# Designing an antibody Fv against an ArsR family transcriptional regulator

Target, an ArsR family transcriptional regulator from Limisphaerales: MHLEPHLLSCLDRLHPHLAREEVLTLEVNAWLSRPVTLTEVRRLLHRFEQQGWVVGVRAQAGHTLWKITSAGRAVLAEWELGL

Starting Fv, numbered sequentially along each chain: VH: EVKLEESGGGLVQPGGSMKLSCAASGFEFENYQMDWVRQSPEKGLEWVAEIKSKKSNGAIHYAESVKGRFTVSRDDSKSSVYLQMNSLRAEDTGIYYCSGDDFNYWGQGTLVTVSA VL: QVVLTQSPGIMSASPGEKVTITCSASSSIAYVYWFQQKPGTSPKLWIYSTSNLQSGVPARFRGSGSGTSYSLTISRMEAEDAATYYCQQVSPRSVTFGGGTKLEIK

A model of the two together, with the target as the first chain:
């Protein structure tokens, strides 16, 4: 239902391993009844970056790898406990 | 190899001012939040301030004990973070570390002594 | 503000003994982080997100807990484990550390 918690949760499960945008797109689409595009996932990752919840790291091949921050974990925990 | 190097510490009288610097290398500094943490025998480790990356709108937060007296800033072109400390008190005495990547990277620290 | 209270403040252990260090939070938190510091050196991240060992940390270390009660355990004390250990909590706008536990070797 909500892409934001699912995407952040995927990053949390992978931490400390960096994740490709394509992998994250596949992972979140496994949970969604309406799949999202790579472009939509990329846009949300940049919104999370604006909040300080994730960090983007440039790989050798020029693509971006992503990981969650401790602030992002704290936000995810607040969302999960608020249920 | 990631390196963080603090500088600018020393002896200062109460009420004085001091500016600390932290020079970073070995990682994409501009993408990371940076923190200042201080340490004293009486209080151990004490978080002082954070400054988020420019991509995170440079958001800043302070510990209550330093709010209004300390100012954190960063210069991504120099891969550096700074701590301006004003109205210094004896209880501000300690070793000041800069830290990055969710406290994964730490410098060696710089000693600040506030004494009459 | 969440207050983290570590116990004990100081302790000694013989080689091979099990060591448990606790960190109590004044209100419920989701995770704690643990740092090891030896004299004359900077803190090192040791355990992240309550139970995950940082790379290079010996398997004899364990982190556990939830809510307001967290612990760091060493299954068999070794001389190199003598250090001060700090727990930490991170919130979206602030960071707090426990007061530290100094662990000495007998």
């Amino acid at each position: 239902m909500h892409l934001e918690p699912h995407l952040l949760s995927c990053l949390d499960r992978l931490h400390p391993h960096l994740a490709r945008e394509e992998v994250l797109t596949l992972e979140v689409n496994a949970w969604l009844s309406r799949p999202v595009t790579l472009t939509e996932v990329r846009r949300l990752l940049h919104r999370f970056e604006q909040q300080g919840w994730v960090v983007g790291v440039r790989a050798q091949a020029g693509h971006t790898l992503w990981k969650i921050t401790s602030a992002g974990r704290a936000v995810l925990a607040e969302w999960e406990l608020g249920l | 190899e990631v390196k963080l190097e603090e500088s600018g510490g020393g002896l200062v009288q109460p009420g004085g001012s001091m500016k600390l610097s932290c020079a970073a290398s070995g990682f994409e500094f501009e993408n990371y939040q940076m923190d200042w943490v201080r340490q004293s025998p009486e209080k151990g480790l004490e978080w002082v301030a954070e400054i988020k990356s420019k991509k995170s709108n440079g958001a800043i937060h302070y510990a209550e004990s330093v709010k209004g007296r300390f100012t954190v800033s960063r210069d991504d072109s120099k891969s550096s973070v700074y701590l301006q400390m004003n109205s210094l008190r004896a209880e501000d005495t300690g070793i000041y570390y800069c830290s990055g990547d969710d406290f994964n990277y730490w410098g060696q620290g710089t000693l600040v002594t506030v004494s009459a | 503000q969440v207050v983290l209270t570590q116990s004990p403040g100081i302790m000694s252990a013989s080689p091979g003994e099990k060591v448990t260090i606790t960190c109590s939070a004044s209100s419920s938190i989701a995770y704690v982080y643990w740092f090891q510091q030896k004299p004359g050196t900077s803190p090192k991240l040791w355990i992240y997100s309550t139970s995950n060992l940082q790379s290079g940390v010996p398997a004899r270390f364990r982190g556990s807990g939830s809510g307001t009660s967290y612990s760091l355990t060493i299954s068999r004390m070794e001389a190199e484990d003598a250090a001060t250990y700090y727990c930490q909590q991170v919130s979206p706008r602030s960071v707090t550390f426990g007061g530290g536990t100094k662990l000495e070797i007998k």

All structures here are computer models, and every effect on binding is predicted from them rather than measured.

## CDR-H3 and CDR-H2, facing target K67 and E49 to G52

The first variant changes heavy-chain D to L at position 101. This CDR-H3 aspartate forms a salt bridge with target K67. The variant's affinity probably sinks far below that of the running best, here the starting design. The model cannot place it reliably on the target. Leucine is close to aspartate in size but uncharged, so the likely cause is that K67 loses its partner and faces a hydrocarbon group instead.

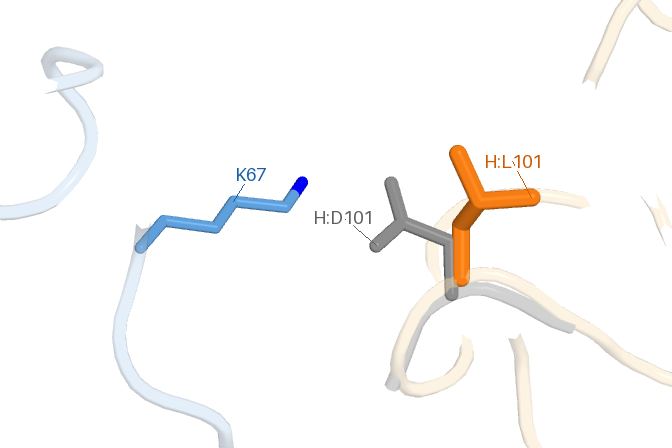
Heavy-chain D to L at position 101, overlaid on the earlier design's pose, with the old side chain gray, the new one orange and target K67 blue. Throughout, dashed lines are the polar contacts of just the one model drawn; the text counts only contacts that most of the models share.

The next variant pairs heavy-chain S to A at position 56 with light-chain N to K at position 52. S56, in CDR-H2, hydrogen-bonds to the backbone of target E49 and G52, while N52, in CDR-L2, has no lasting contact. When both changes are applied, the strength of binding should persist about unchanged. A56 only grazes target E49, Q50 and G52, and the new lysine brushes target D12. Either the serine's hydrogen bonds are worth little or the lysine offsets their loss. Neither change is carried forward.

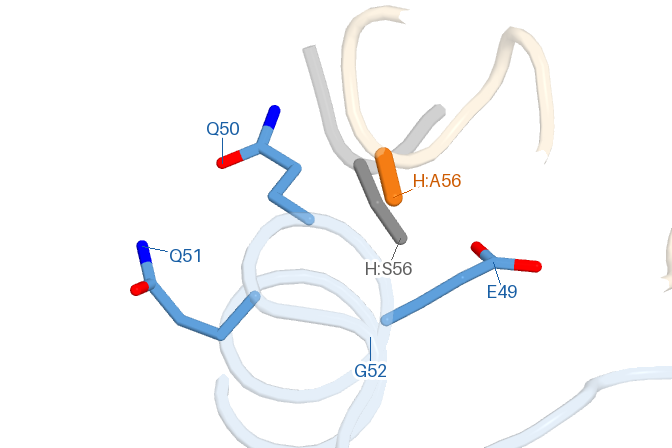
Heavy-chain S to A at position 56, beside target E49, Q50, Q51 and G52.

Another variant changes heavy-chain S to L at position 56 and N to T at position 57. Next to the hydrogen-bonding serine, N57 lightly touches target Q50. The resulting complex is likely far looser than with the running best, and no dependable binding arrangement emerges. Since serine sits right against the target's backbone, leucine may be too large for the space, although the threonine could also be responsible.

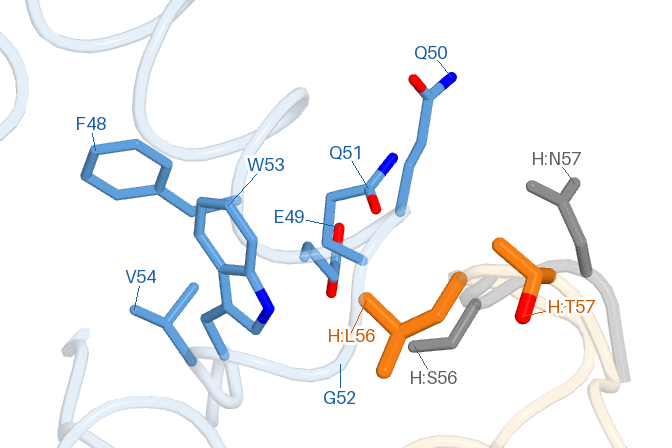
Heavy-chain S to L at position 56 and N to T at position 57, overlaid on the earlier pose beside target F48 through V54.

Heavy-chain K to H at position 52 comes with light-chain Q to E at position 54. The CDR-H2 lysine skims target Q51, G52 and A71, and the CDR-L2 glutamine makes no consistent contact. Due to these changes, the interaction is predicted to be severely undermined. The Fv's placement becomes uncertain. Both changes make its net charge more negative, but such faint original contacts do not explain the loss.

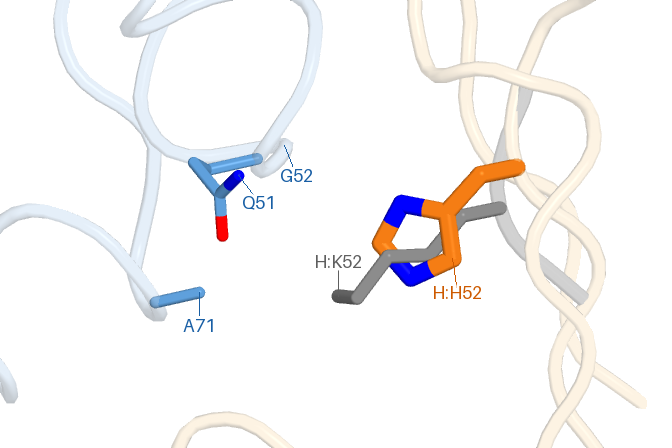
Heavy-chain K to H at position 52, near target Q51, G52 and A71.

## CDR-H1 and its neighbors, along target V55 to R58

This variant changes heavy-chain E to D at position 28 and N to S at position 57. E28, in CDR-H1, just reaches target V57 and R58, and N57 just reaches target Q50. If both side chains are shortened in this way, binding will probably be badly compromised. The model finds no convincing complex, which the slight contacts do not account for. Both variants that replace N57 fare poorly, so it might help shape CDR-H2, but it is never changed alone.

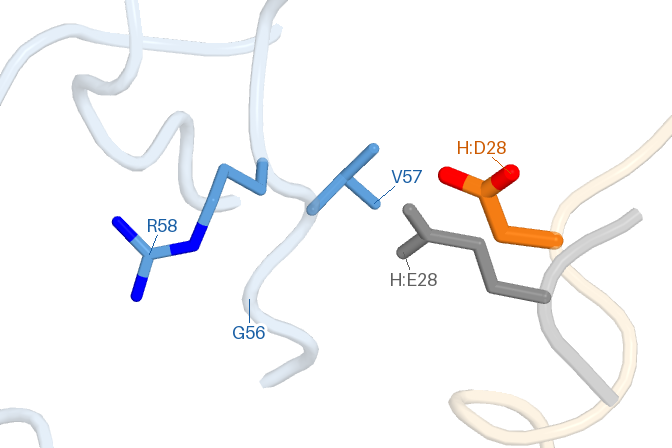
Heavy-chain E to D at position 28, near target G56, V57 and R58.

Next come heavy-chain Y to L at position 32 and light-chain S to L at position 91. The CDR-H1 tyrosine rests against target V55, and the CDR-L3 serine grazes target A74. Against the target, this variant is predicted to perform far worse than the running best. Its position cannot be trusted enough to read contacts from it. Leucine may cover V55 less well than a broad aromatic ring, or the added bulk may disturb CDR-L3.

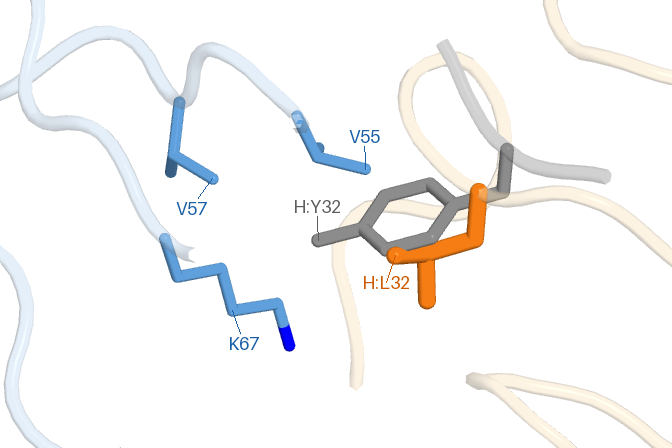
Heavy-chain Y to L at position 32, with target V55, V57 and K67.

Heavy-chain Y to K at position 32 is then combined with heavy-chain S to F at position 56. These replace the ring lying on target V55 and the hydroxyl bonded to the backbone of target E49 and G52. The variant's affinity probably falls far below that of the running best. It has no well-defined docking arrangement. Lysine would bring a charge to a hydrophobic contact, and phenylalanine could crowd position 56, as leucine might. Either could be enough.

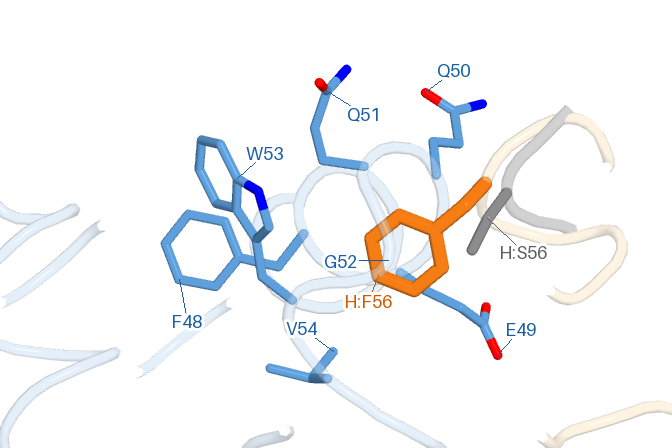
Heavy-chain S to F at position 56, overlaid on the earlier pose beside target F48 through V54.

Another pair is heavy-chain N to D at position 31 and D to S at position 101. N31, in CDR-H1, makes glancing contact with target V55 and G56, while D101 holds the salt bridge to target K67. When these changes are applied, binding should weaken sharply. The modeled complex is unreliable. Losing the salt bridge is a plausible cause, given the result with leucine at 101, so little can be concluded about aspartate at 31.

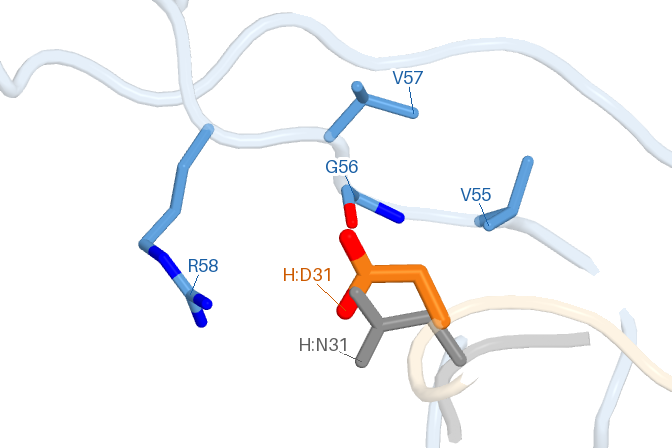
Heavy-chain N to D at position 31, alongside target V55, G56, V57 and R58.

Heavy-chain N to F at position 31 is tested with heavy-chain S to A at position 56. The asparagine skims target V55 and G56, and the serine bonds to the backbone of target E49 and G52. The complex bearing these changes is likely tighter than with the running best. F31 lies against target V57, and A56 against target Q50. Heavy-chain E28 and Y32 also settle onto V57, and light-chain Y33 meets target S70, although light-chain P92 draws back from target A74.

The gain plausibly comes from burying V57, a hydrophobic side chain on a target strand, under aromatic rings. A56 belonged to a neutral pair earlier, which points toward F31, but neither is tested alone. Both are carried forward in the new running best.

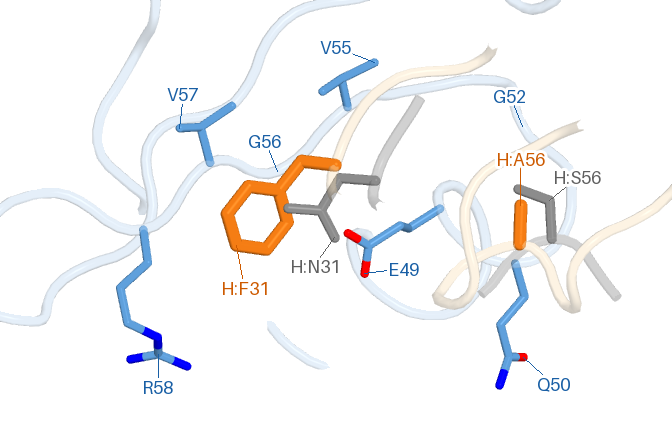
Heavy-chain N to F at position 31 and S to A at position 56, with target E49, Q50, G52 and V55 through R58.

## The flanks, at target H15, E49 and R73

A single change, light-chain Y to E at position 48, replaces a framework ring that leans on target H15. Due to this change, the interaction is expected to be undermined. E48 does hydrogen-bond to H15, but the ring's packing is gone, and light-chain Y33 loses its contact with target S70. One hydrogen bond probably cannot repay the lost nonpolar surface and the cost of stripping water from a carboxylate. The tyrosine stays for the next variant.

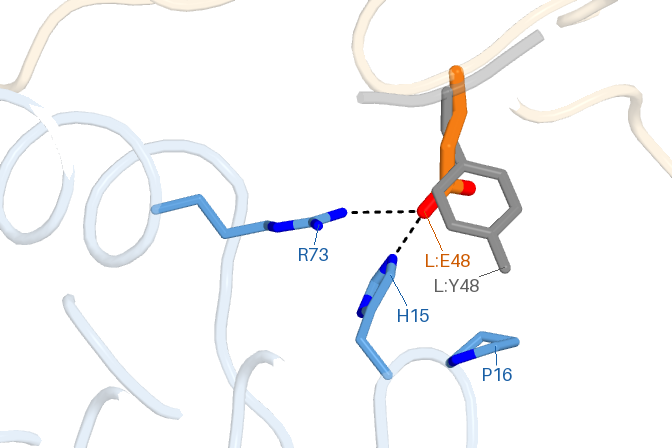
Light-chain Y to E at position 48, near target H15, P16 and R73.

Heavy-chain K to N at position 55 alters a CDR-H2 residue that rests against target E49 and lies close to the like charge of target R58. If this change is made, binding will probably be improved. N55 keeps the contact with E49 and adds a hydrogen bond to it. A lysine might seem the natural partner for a glutamate, but this one forms no salt bridge, and the neutral amide likely also relieves repulsion from R58. This variant becomes the running best.

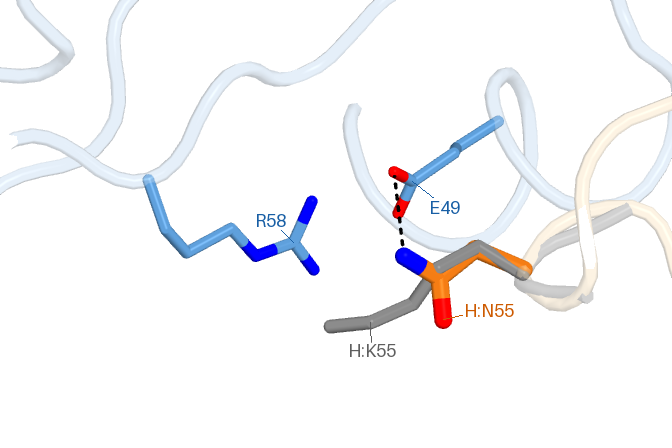
Heavy-chain K to N at position 55, with target E49 and R58.

The following variant changes light-chain Y to D at position 31, S to Q at position 49 and P to Y at position 92. Y31 (CDR-L1) and S49 (CDR-L2) both lie against target R73, and P92 (CDR-L3) brushes target A74 and V75 on the same helix. Against the target, the variant is predicted to perform much worse than the running best. No stable placement is found. Aspartate could in principle pair with R73, but it gives up the ring's broad contact, while the larger residues at 49 and 92 may crowd the helix. Their effects cannot be separated.

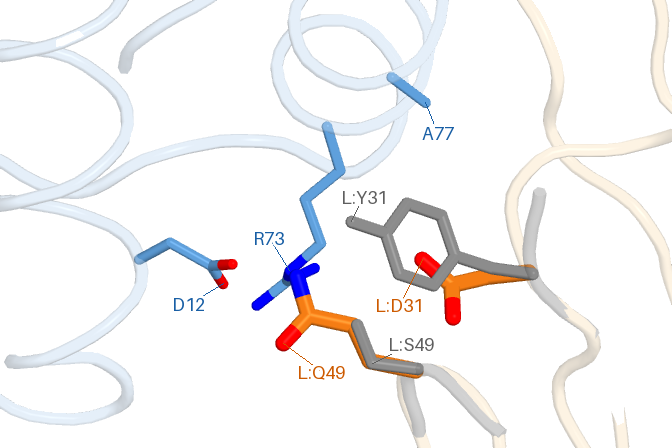
Light-chain Y to D at position 31 and S to Q at position 49, overlaid on the earlier pose with target D12, R73 and A77.

## Target K67 and the light-chain surface

Heavy-chain D to R at position 101 reverses the charge of the residue paired with target K67. This variant's affinity probably drops far below that of the running best. The model is unsure where it sits. Arginine removes the salt bridge and puts a long, positive side chain near the lysine, so repulsion may compound the loss.

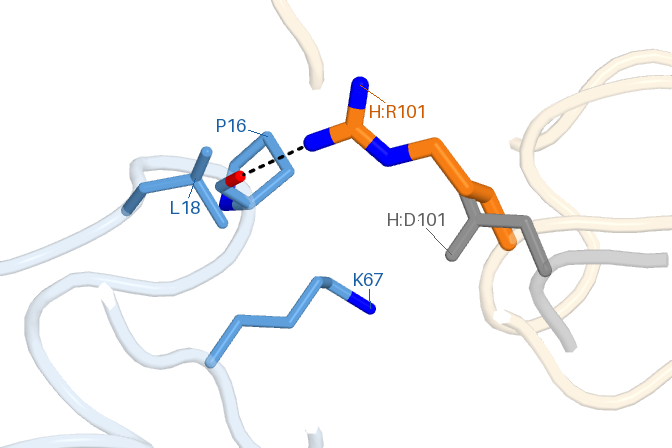
Heavy-chain D to R at position 101, near target P16, L18 and K67.

Heavy-chain D to Y at position 101 is paired with light-chain P to I at position 92. The aspartate bridges to target K67, and the proline lightly touches target A74 and V75. When both changes are applied, binding should weaken greatly. Again there is no trustworthy complex. Hydrophobic, small polar, positive and aromatic replacements at 101 all appear in strongly disfavored variants, which suggests that the negative charge is what matters. The effect of I92 remains unknown.

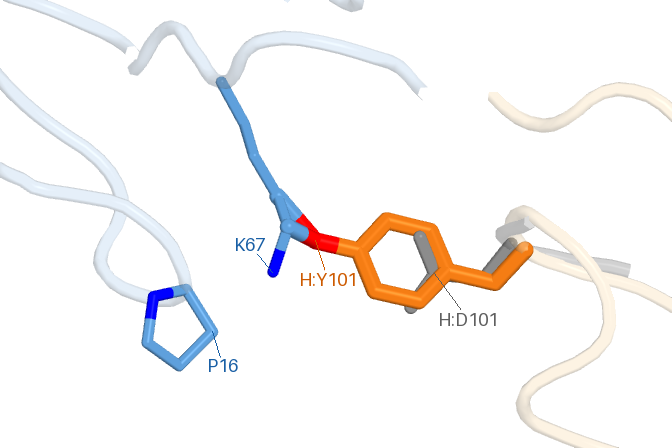
Heavy-chain D to Y at position 101, near target P16 and K67.

A further variant changes light-chain Y to M at position 48, N to K at position 52 and R to N at position 93. Y48 leans on target H15, while N52 and the CDR-L3 residue R93 have no persistent contact. The complex with these changes is likely tighter than with the running best. M48 keeps the packing against H15, K52 grazes target D12, and N93 stays clear of the target. Light-chain P92 now sits snugly against target A74 and V75.

Unlike glutamate, methionine preserves a nonpolar surface at 48, and its flexibility may let the light chain seat more closely. K52 may be weakly attracted to D12, and N93 may influence its neighbor P92. No single change can take the credit, and all three are kept.

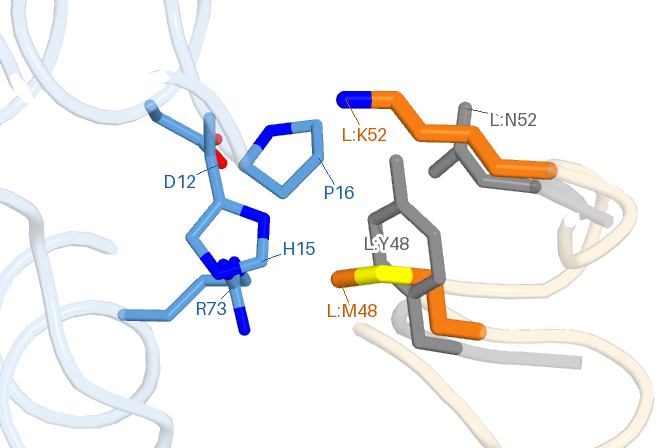
Light-chain Y to M at position 48 and N to K at position 52, with target D12, H15, P16 and R73.

## What the target wants from a binder

That variant is the best overall, with a confidently modeled interface and predicted binding far stronger than the starting design's. It carries heavy-chain F31, N55 and A56 and light-chain M48, K52 and N93.

Final design: VH: EVKLEESGGGLVQPGGSMKLSCAASGFEFEFYQMDWVRQSPEKGLEWVAEIKSKNANGAIHYAESVKGRFTVSRDDSKSSVYLQMNSLRAEDTGIYYCSGDDFNYWGQGTLVTVSA VL: QVVLTQSPGIMSASPGEKVTITCSASSSIAYVYWFQQKPGTSPKLWIMSTSKLQSGVPARFRGSGSGTSYSLTISRMEAEDAATYYCQQVSPNSVTFGGGTKLEIK

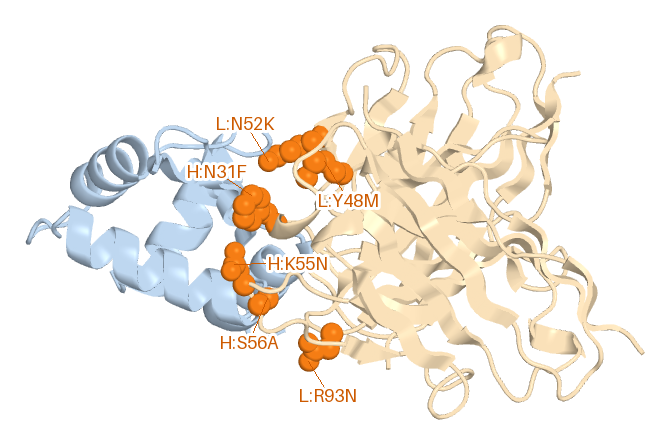
The whole final complex, with the target pale blue, the binder pale orange and side chains that differ from the start shown as orange spheres.

The predictions most clearly favor keeping heavy-chain D101 opposite target K67. Beside it, heavy-chain D102 contacts target T69 and hydrogen-bonds to target S70, though it is never varied. Over target V55 and V57 they favor aromatic rings, supplied by heavy-chain F31 and Y32. Near target E49 and R58 they favor a neutral hydrogen-bonding residue at heavy-chain 55, and a small side chain, alanine or serine, at 56.

On the light chain, the favored design has an uncharged packing residue at 48 against target H15. Y31 and Y33 engage target R73, while the compact, nonpolar V90 and P92 fit against target S70, A74 and V75.

The predictions argue against removing the charge at heavy-chain 101, placing lysine at heavy-chain 55, or putting glutamate at light-chain 48. Less certainly, because these changes are only tested in combination, they also discourage bulk at heavy-chain 56, losing the ring at heavy-chain 32 or light-chain 31, and replacing heavy-chain K52, heavy-chain N57 or light-chain P92.